# Nanobody mutations at a helical surface of the HicA toxin

The surface covered by this nanobody consisted mainly of two helical stretches and the loops around them, with nonpolar side chains lying among charged ones. It belonged to a HicA family toxin from a type II toxin-antitoxin system of Pseudomonadota.

Target sequence: MGNIPVLKPREVVALLEILGFTEIRQRGSHKQFRHPDGRCTTVPFHAGRDISPVLLRQIAKDIGMTVGELLKFLV

Starting nanobody (VHH) sequence: QVQLVESGGGVVQPGRSLRLSCAASGFTISRALQGWYRQAPGKQRELVASIYPDGSRTNYADSVKGRFTISRDNSKNTMYLQMNSLKPEDTAVYYCATFIYDLLLRSLRQHWGQGTQVTVSS

The two are predicted to dock like this:
Amino acid sequence: MGNIPVLKPREVVALLEILGFTEIRQRGSHKQFRHPDGRCTTVPFHAGRDISPVLLRQIAKDIGMTVGELLKFLV
Amino acid sequence: QVQLVESGGGVVQPGRSLRLSCAASGFTISRALQGWYRQAPGKQRELVASIYPDGSRTNYADSVKGRFTISRDNSKNTMYLQMNSLKPEDTAVYYCATFIYDLLLRSLRQHWGQGTQVTVSS
Repeated sequence: MGNIPVLKPREVVALLEILGFTEIRQRGSHKQFRHPDGRCTTVPFHAGRDISPVLLRQIAKDIGMTVGELLKFLV
Repeated sequence: QVQLVESGGGVVQPGRSLRLSCAASGFTISRALQGWYRQAPGKQRELVASIYPDGSRTNYADSVKGRFTISRDNSKNTMYLQMNSLKPEDTAVYYCATFIYDLLLRSLRQHWGQGTQVTVSS
């Protein structure tokens, strides 16, 4: 838990994009993403606010990955 | 230092093929999330294809599915994009990119090559 990185919203969005997700709409400060295979997730996009480890875990789960799998892509 | 160098672009007729290469140095590609992007004049840069570090999963833009194939040669530390059945709408500058998270700086860094031009015209 203490070893999970804290990512900025822009970093999470860039990661989702290279994983094949596209933003399909924004509800207030929340950006919604969809993959052609039907997977979806939502990213809060507040300037100056990081994505918490708990939220990162939920985003990973939404896209069918564990945080551990996601972190293997971060060198 | 991370460096990415694209090659293999050119001018070809519709229906022909090209293979792009992205030679990497400063990291081992088998441990990186990498992809190909393209940018046509007047358009936003878009993801074309991506590949997981272990090669287990690939993603493709709908516009290139069935025509383009991303692959890697770990012995040459090089990623490839095989582009078959090229169309005029594939004309763009193609970039390779990789994601690296710098734990010291606590930032997610994308590294980009300089790009290679692909032109598909009669």

All structures, and the effect of every mutation, were computed by prediction rather than measured. Residues are numbered sequentially along each chain, not by an antibody scheme, and CDR1 to CDR3 are the nanobody's binding loops. Each design was made from the best design so far and compared with it.

## F99L

For binding to HicA, F99L in CDR3 was predicted to be highly favorable. With Phe99, the starting nanobody could not be placed reliably on the target, whereas Leu99 rested against the target's Ala14 and Leu15. A flexible aliphatic side chain probably fitted this helix better than a rigid aromatic ring. F99L was carried forward.

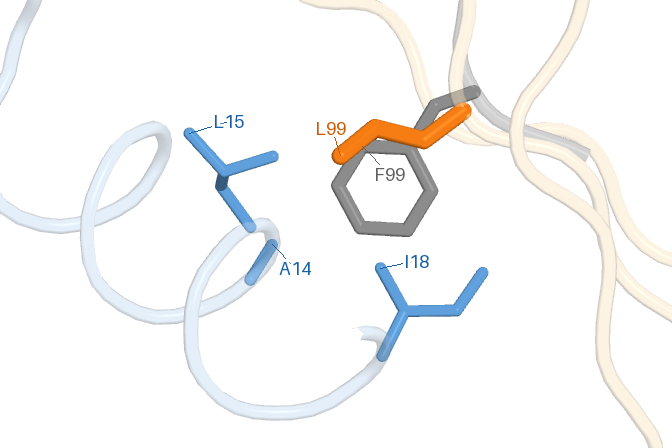
F99L beside target Ala14, Leu15 and Ile18, with the old side chain in gray, the new one in orange and target residues in blue. The close-ups each come from a single predicted structure, whose polar contacts are dashed; the description keeps to bonds found in a majority of the models.

## L108Y

The L108Y variant was predicted to bind far more weakly than the best design so far. Leu108, in CDR3, had lain against the target's Leu7 and Glu11, and with tyrosine there was no dependable binding mode. The larger, hydroxyl-bearing ring may not have fitted the space.

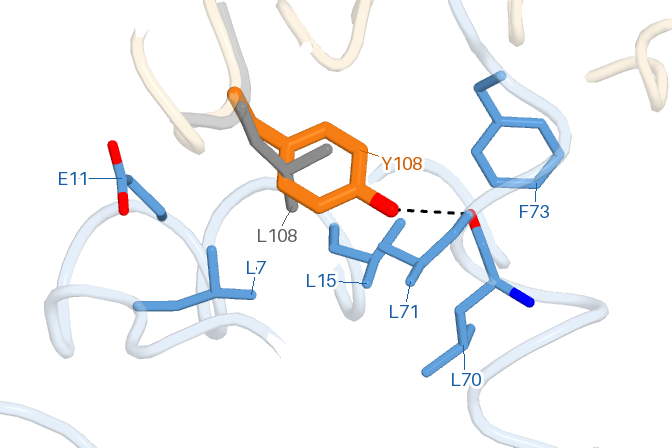
L108Y with target Leu7, Glu11, Leu15, Leu70, Leu71 and Phe73.

## L108D

Introduced into the binder, L108D severely compromised the predicted affinity. The nanobody's placement again became uncertain. Aspartate would offer little nonpolar surface to the target's Leu7 and bring a negative charge near its Glu11, both plausible costs. Leu108 stayed.

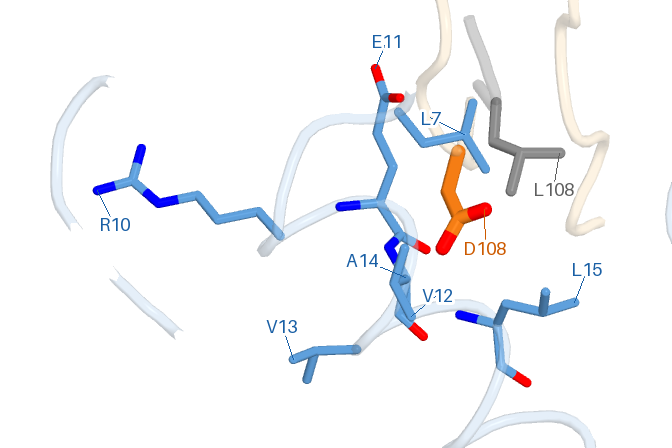
L108D laid onto the earlier design's pose, near target Leu7, Arg10, Glu11, Ala14 and Leu15.

## L33N

Against this target, L33N in CDR1 was computed to be unfavorable. Leu33 had touched the target's Ile18, Leu19 and Phe73; Asn33 kept Ile18 and Phe73 but lost Leu19. A polar amide was probably a poor partner for this greasy patch, since burying it sacrifices hydrogen bonds to water.

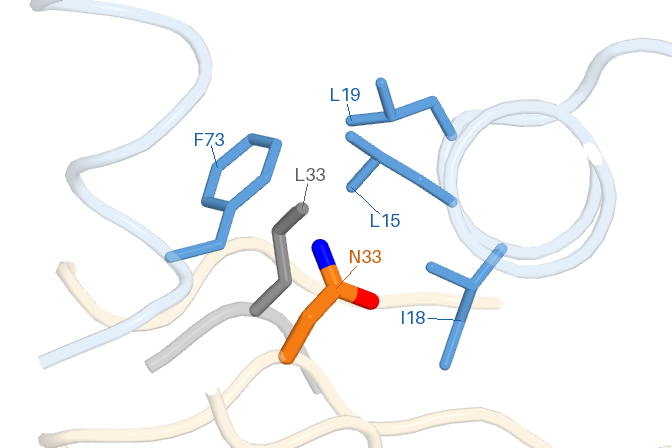
L33N with target Leu15, Ile18, Leu19 and Phe73.

## Y101F

The Y101F variant was about level with the best design so far in predicted binding. At this CDR3 position, either ring sat against the target's Pro5 and Leu74, and the main-chain hydrogen bond to the backbone of its Phe73 persisted. The hydroxyl therefore seemed to add little. With nothing gained, Tyr101 was retained.

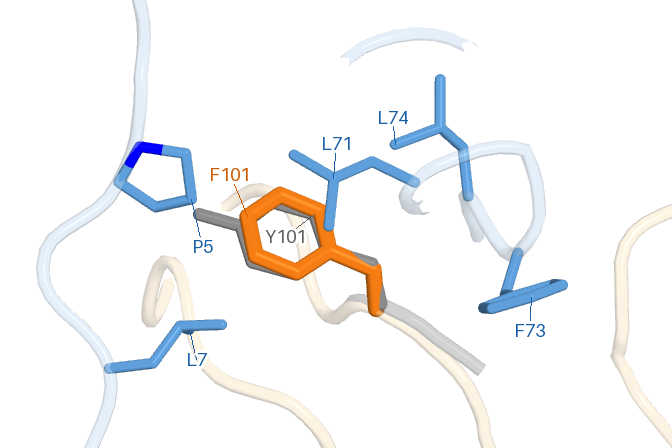
Y101F with target Pro5, Leu7, Leu71, Phe73 and Leu74.

## S107P

Placed in CDR3, S107P sharply reduced the expected affinity. Ser107 had only grazed the target's Glu11, yet the proline variant had no well-defined position on the toxin. Proline restricts the backbone and removes an amide hydrogen, so it may have distorted the loop next to the binder's Leu108.

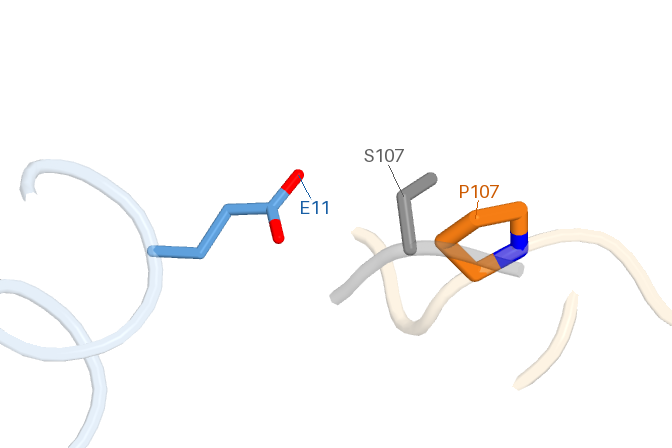
S107P laid onto the earlier design's pose, beside target Glu11.

## L33Y

L33Y had essentially no predicted effect on binding to HicA. Like leucine, Tyr33 met the target's Ile18 and Leu19. It gave up the target's Phe73 but reached Leu15 and Leu70, hydrogen bonding to the latter's backbone. Elsewhere, binder Asp54 gained a salt bridge to target Lys72.

Taken with L33N, this suggested that position 33 needed ample nonpolar surface but accepted different shapes. The new contacts brought no net advantage, and Leu33 remained.

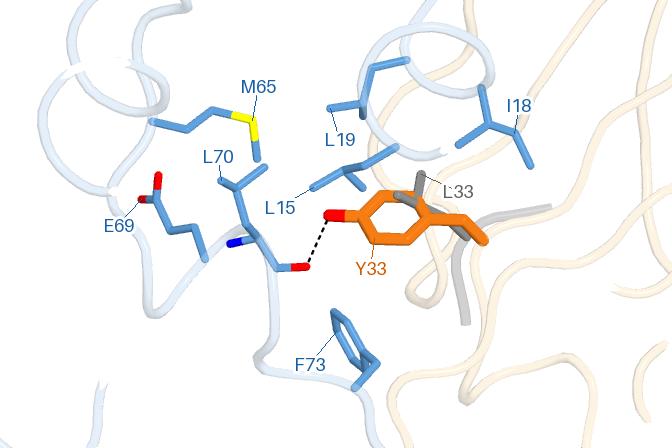
L33Y with target Leu15, Ile18, Leu19, Leu70 and Phe73 among the residues drawn.

## Q34M

The Q34M variant was predicted to be a stronger binder than the best design so far. Both glutamine and methionine made only marginal contact with the target's Ile18 from this CDR1 position, so the contacts did not explain the gain. Methionine may have packed better within the nanobody and steadied its neighbor Leu33. Q34M was carried forward alongside F99L.

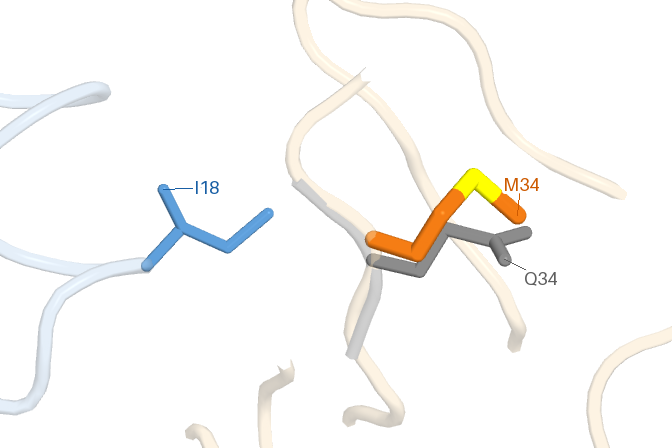
Q34M beside target Ile18.

## T98L

Introduced at the base of CDR3, T98L improved the computed affinity. Old and new side chains alike scarcely reached the target's Ile18, but contacts changed elsewhere. The binder's Arg31 and Arg57 gained hydrogen bonds to the target backbone at Val75 and Gly64, respectively, and binder Tyr52 settled against target Glu69. Meanwhile, binder Pro53 left target Phe73, and binder Asn59 lost its hydrogen bond to the target's Leu19 backbone and its contact with Gly20.

Leucine probably acted indirectly, by adjusting how the loops met the toxin. T98L joined F99L and Q34M in the best design so far.

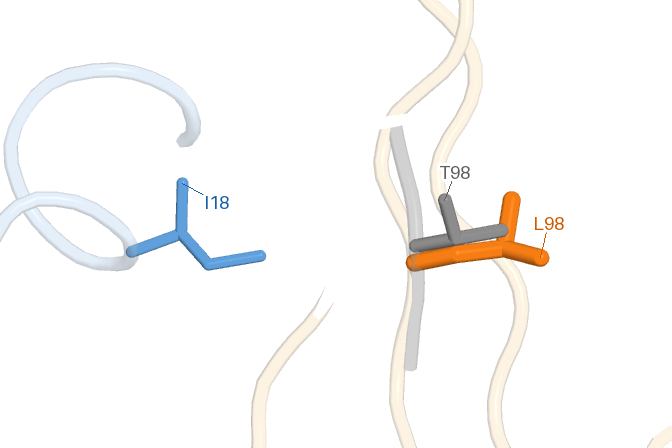
T98L beside target Ile18.

## I100F

For binding to the toxin, I100F in CDR3 was predicted to be unfavorable. Ile100 had brushed the target's Phe73, while Phe100 made no consistent target contact. The binder's Tyr52 and Pro53 now met target Phe73, and its Leu108 met target Leu74. However, binder Arg31 lost its hydrogen bond to target Val75, and binder Tyr52 and Arg57 stopped packing against target Glu69. The bulkier ring may have nudged the loops into a poorer arrangement.

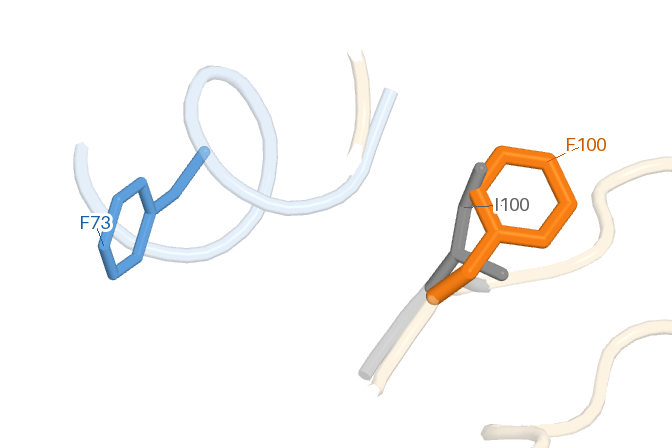
I100F beside target Phe73.

## I29F

The I29F variant was modelled as a much weaker binder than the best design so far. Ile29, in CDR1, had no lasting contact with the target, yet with phenylalanine no reliable complex emerged. Direct contacts could not account for this. One possibility was that isoleucine supported the loop from within, where a ring did not fit.

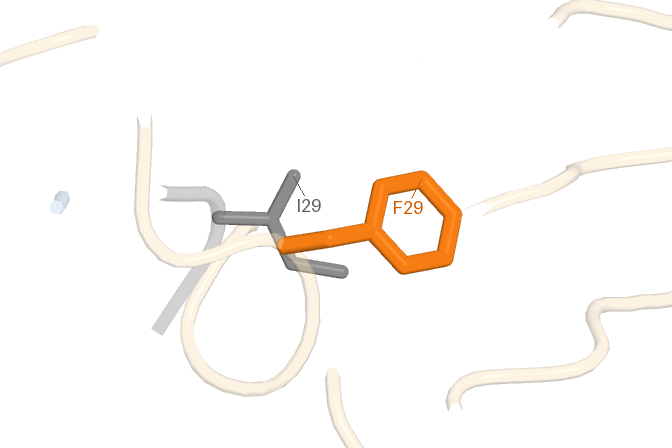
I29F, with no target residue close enough to be drawn.

## S107E

With S107E in the binder, the predicted affinity was roughly conserved. Where serine had lightly touched the target's Glu11, glutamate placed a like charge nearby, and binder Arg57 no longer packed against target Glu69. Solvent may have softened the repulsion. Together with S107P, this suggested that backbone geometry mattered more here than side-chain chemistry. Ser107 was kept.

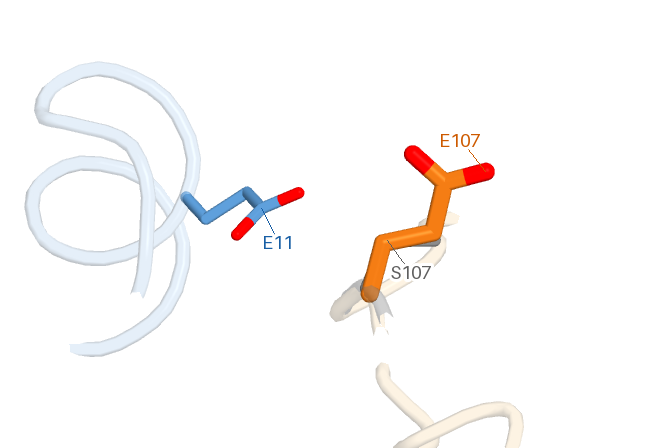
S107E beside target Glu11.

## L99V

Against HicA, L99V was computed to be highly unfavorable. In the best design so far, Leu99 nestled among the target's Ala14, Leu15, Ile18 and Phe73, whereas Val99 reached only Ile18. Binder Tyr52 also lost target Met65 and Glu69, and binder Arg57 lost its hydrogen bond to target Gly64. The binder's Pro53 and Asn59 regained the target's Phe73 and Leu19 backbone, respectively, without making up the loss.

Valine was apparently too short to span the two helices, and the original phenylalanine too bulky or rigid to sit well against them.

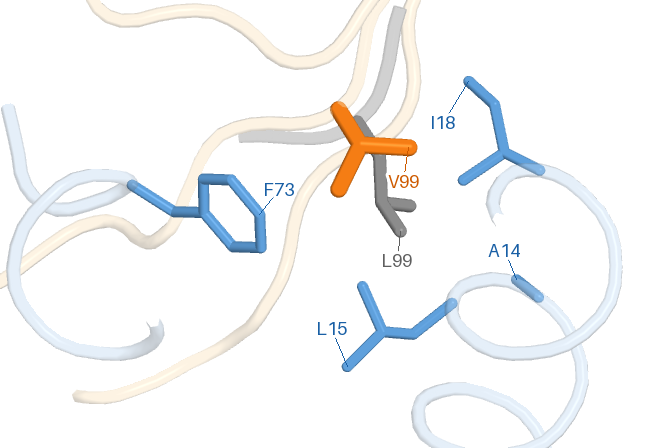
L99V with target Ala14, Leu15, Ile18 and Phe73.

## R31L

The R31L variant was expected to bind far more weakly than the best design so far. Arg31, in CDR1, had hydrogen bonded to the backbone of Val75, the last residue of the target sequence. Leu31 merely skimmed the target's Phe73 and Val75. The binder's Tyr52 and Arg57 lost their packing against target Glu69, and Arg57 its bond to target Gly64, while binder Pro53 and Asn59 recovered earlier contacts. A leucine side chain cannot donate a hydrogen bond, which probably left this edge of the interface unanchored.

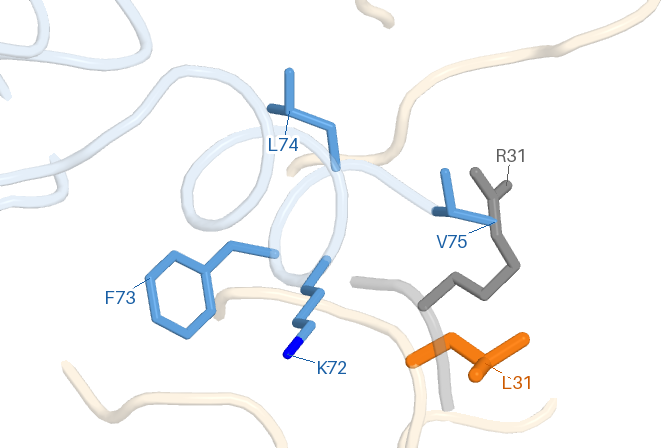
R31L with target Lys72, Phe73, Leu74 and Val75.

## L108R

Introduced into the binder, L108R greatly lowered the modelled affinity. Leu108 had been seated against the target's Leu7, Glu11 and Phe73. Arg108 instead formed a salt bridge with the target's Glu17 and leaned on its Ile18, and the nanobody shifted. New contacts formed with target Phe73 and Val75, but binder Arg31 lost its hydrogen bond, and the binder's Leu33 and Leu47 lost the target's Leu19 and Ile18, respectively.

The salt bridge evidently did not repay the disruption. As with tyrosine and aspartate, the likely problem was the loss of a compact nonpolar side chain.

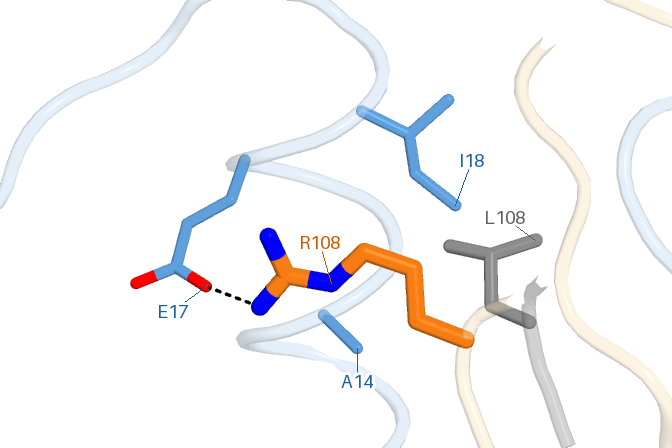
L108R with the old binder laid onto the new pose, near target Ala14, Glu17 and Ile18.

## R31Y

For binding to HicA, R31Y was predicted to be strongly unfavorable. Tyr31 lay against the target's Val75 but lacked arginine's hydrogen bond to that backbone. Binder Pro53 gained target Phe73, while the binder's Tyr52 and Arg57 suffered the same losses as with R31L. Neither aliphatic nor aromatic bulk replaced arginine, which suggested that its reach, hydrogen bonding or positive charge mattered.

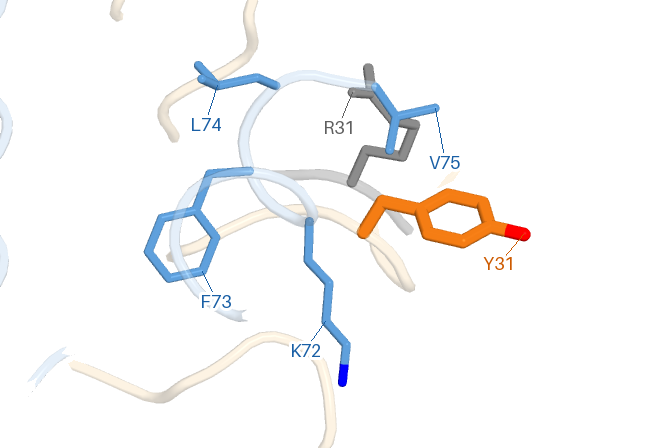
R31Y with target Lys72, Phe73, Leu74 and Val75.

## The best design: Q34M, T98L and F99L

The best design overall combined Q34M, T98L and F99L, and was predicted to bind far better than the start, with a confidently modelled interface.

Final sequence: QVQLVESGGGVVQPGRSLRLSCAASGFTISRALMGWYRQAPGKQRELVASIYPDGSRTNYADSVKGRFTISRDNSKNTMYLQMNSLKPEDTAVYYCALLIYDLLLRSLRQHWGQGTQVTVSS

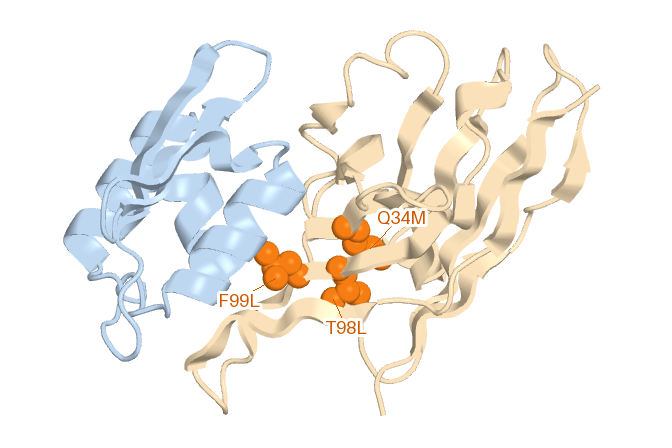
The whole final complex, with the target in pale blue, the binder in pale orange and the side chains that differ from the start as orange spheres.

## What this target wanted from a binder

The predictions favored a closely fitted nonpolar center over the target's Leu7, Ala14, Leu15, Ile18, Leu19 and Phe73. On the binder, leucine was the best residue tried at 99 and 108, while 33 accepted leucine or tyrosine and 101 accepted tyrosine or phenylalanine. The binder's Tyr37, Leu47 and Ser50 also gathered around target Ile18, and its Leu103 covered target Val75, though none of these was varied.

At the rim, the predictions favored binder Arg31 as a hydrogen-bond donor to the target's Val75 backbone. In CDR2, also unvaried, Tyr52 lay against target Leu19, Met65 and Glu69, Arg57 bonded to target Gly64 and formed a salt bridge with Glu69 despite sitting near the target's Arg39, and Asn59 hydrogen bonded to target His35. Behind the interface, binder Met34 and Leu98 were preferred, probably as loop supports.

The predictions argued against valine or phenylalanine at binder position 99, tyrosine or a charge at 108, a small polar residue at 33, and leucine or tyrosine at 31. They also disfavored proline at 107 and phenylalanine at 29 or 100, even though those positions had little or no contact with the target.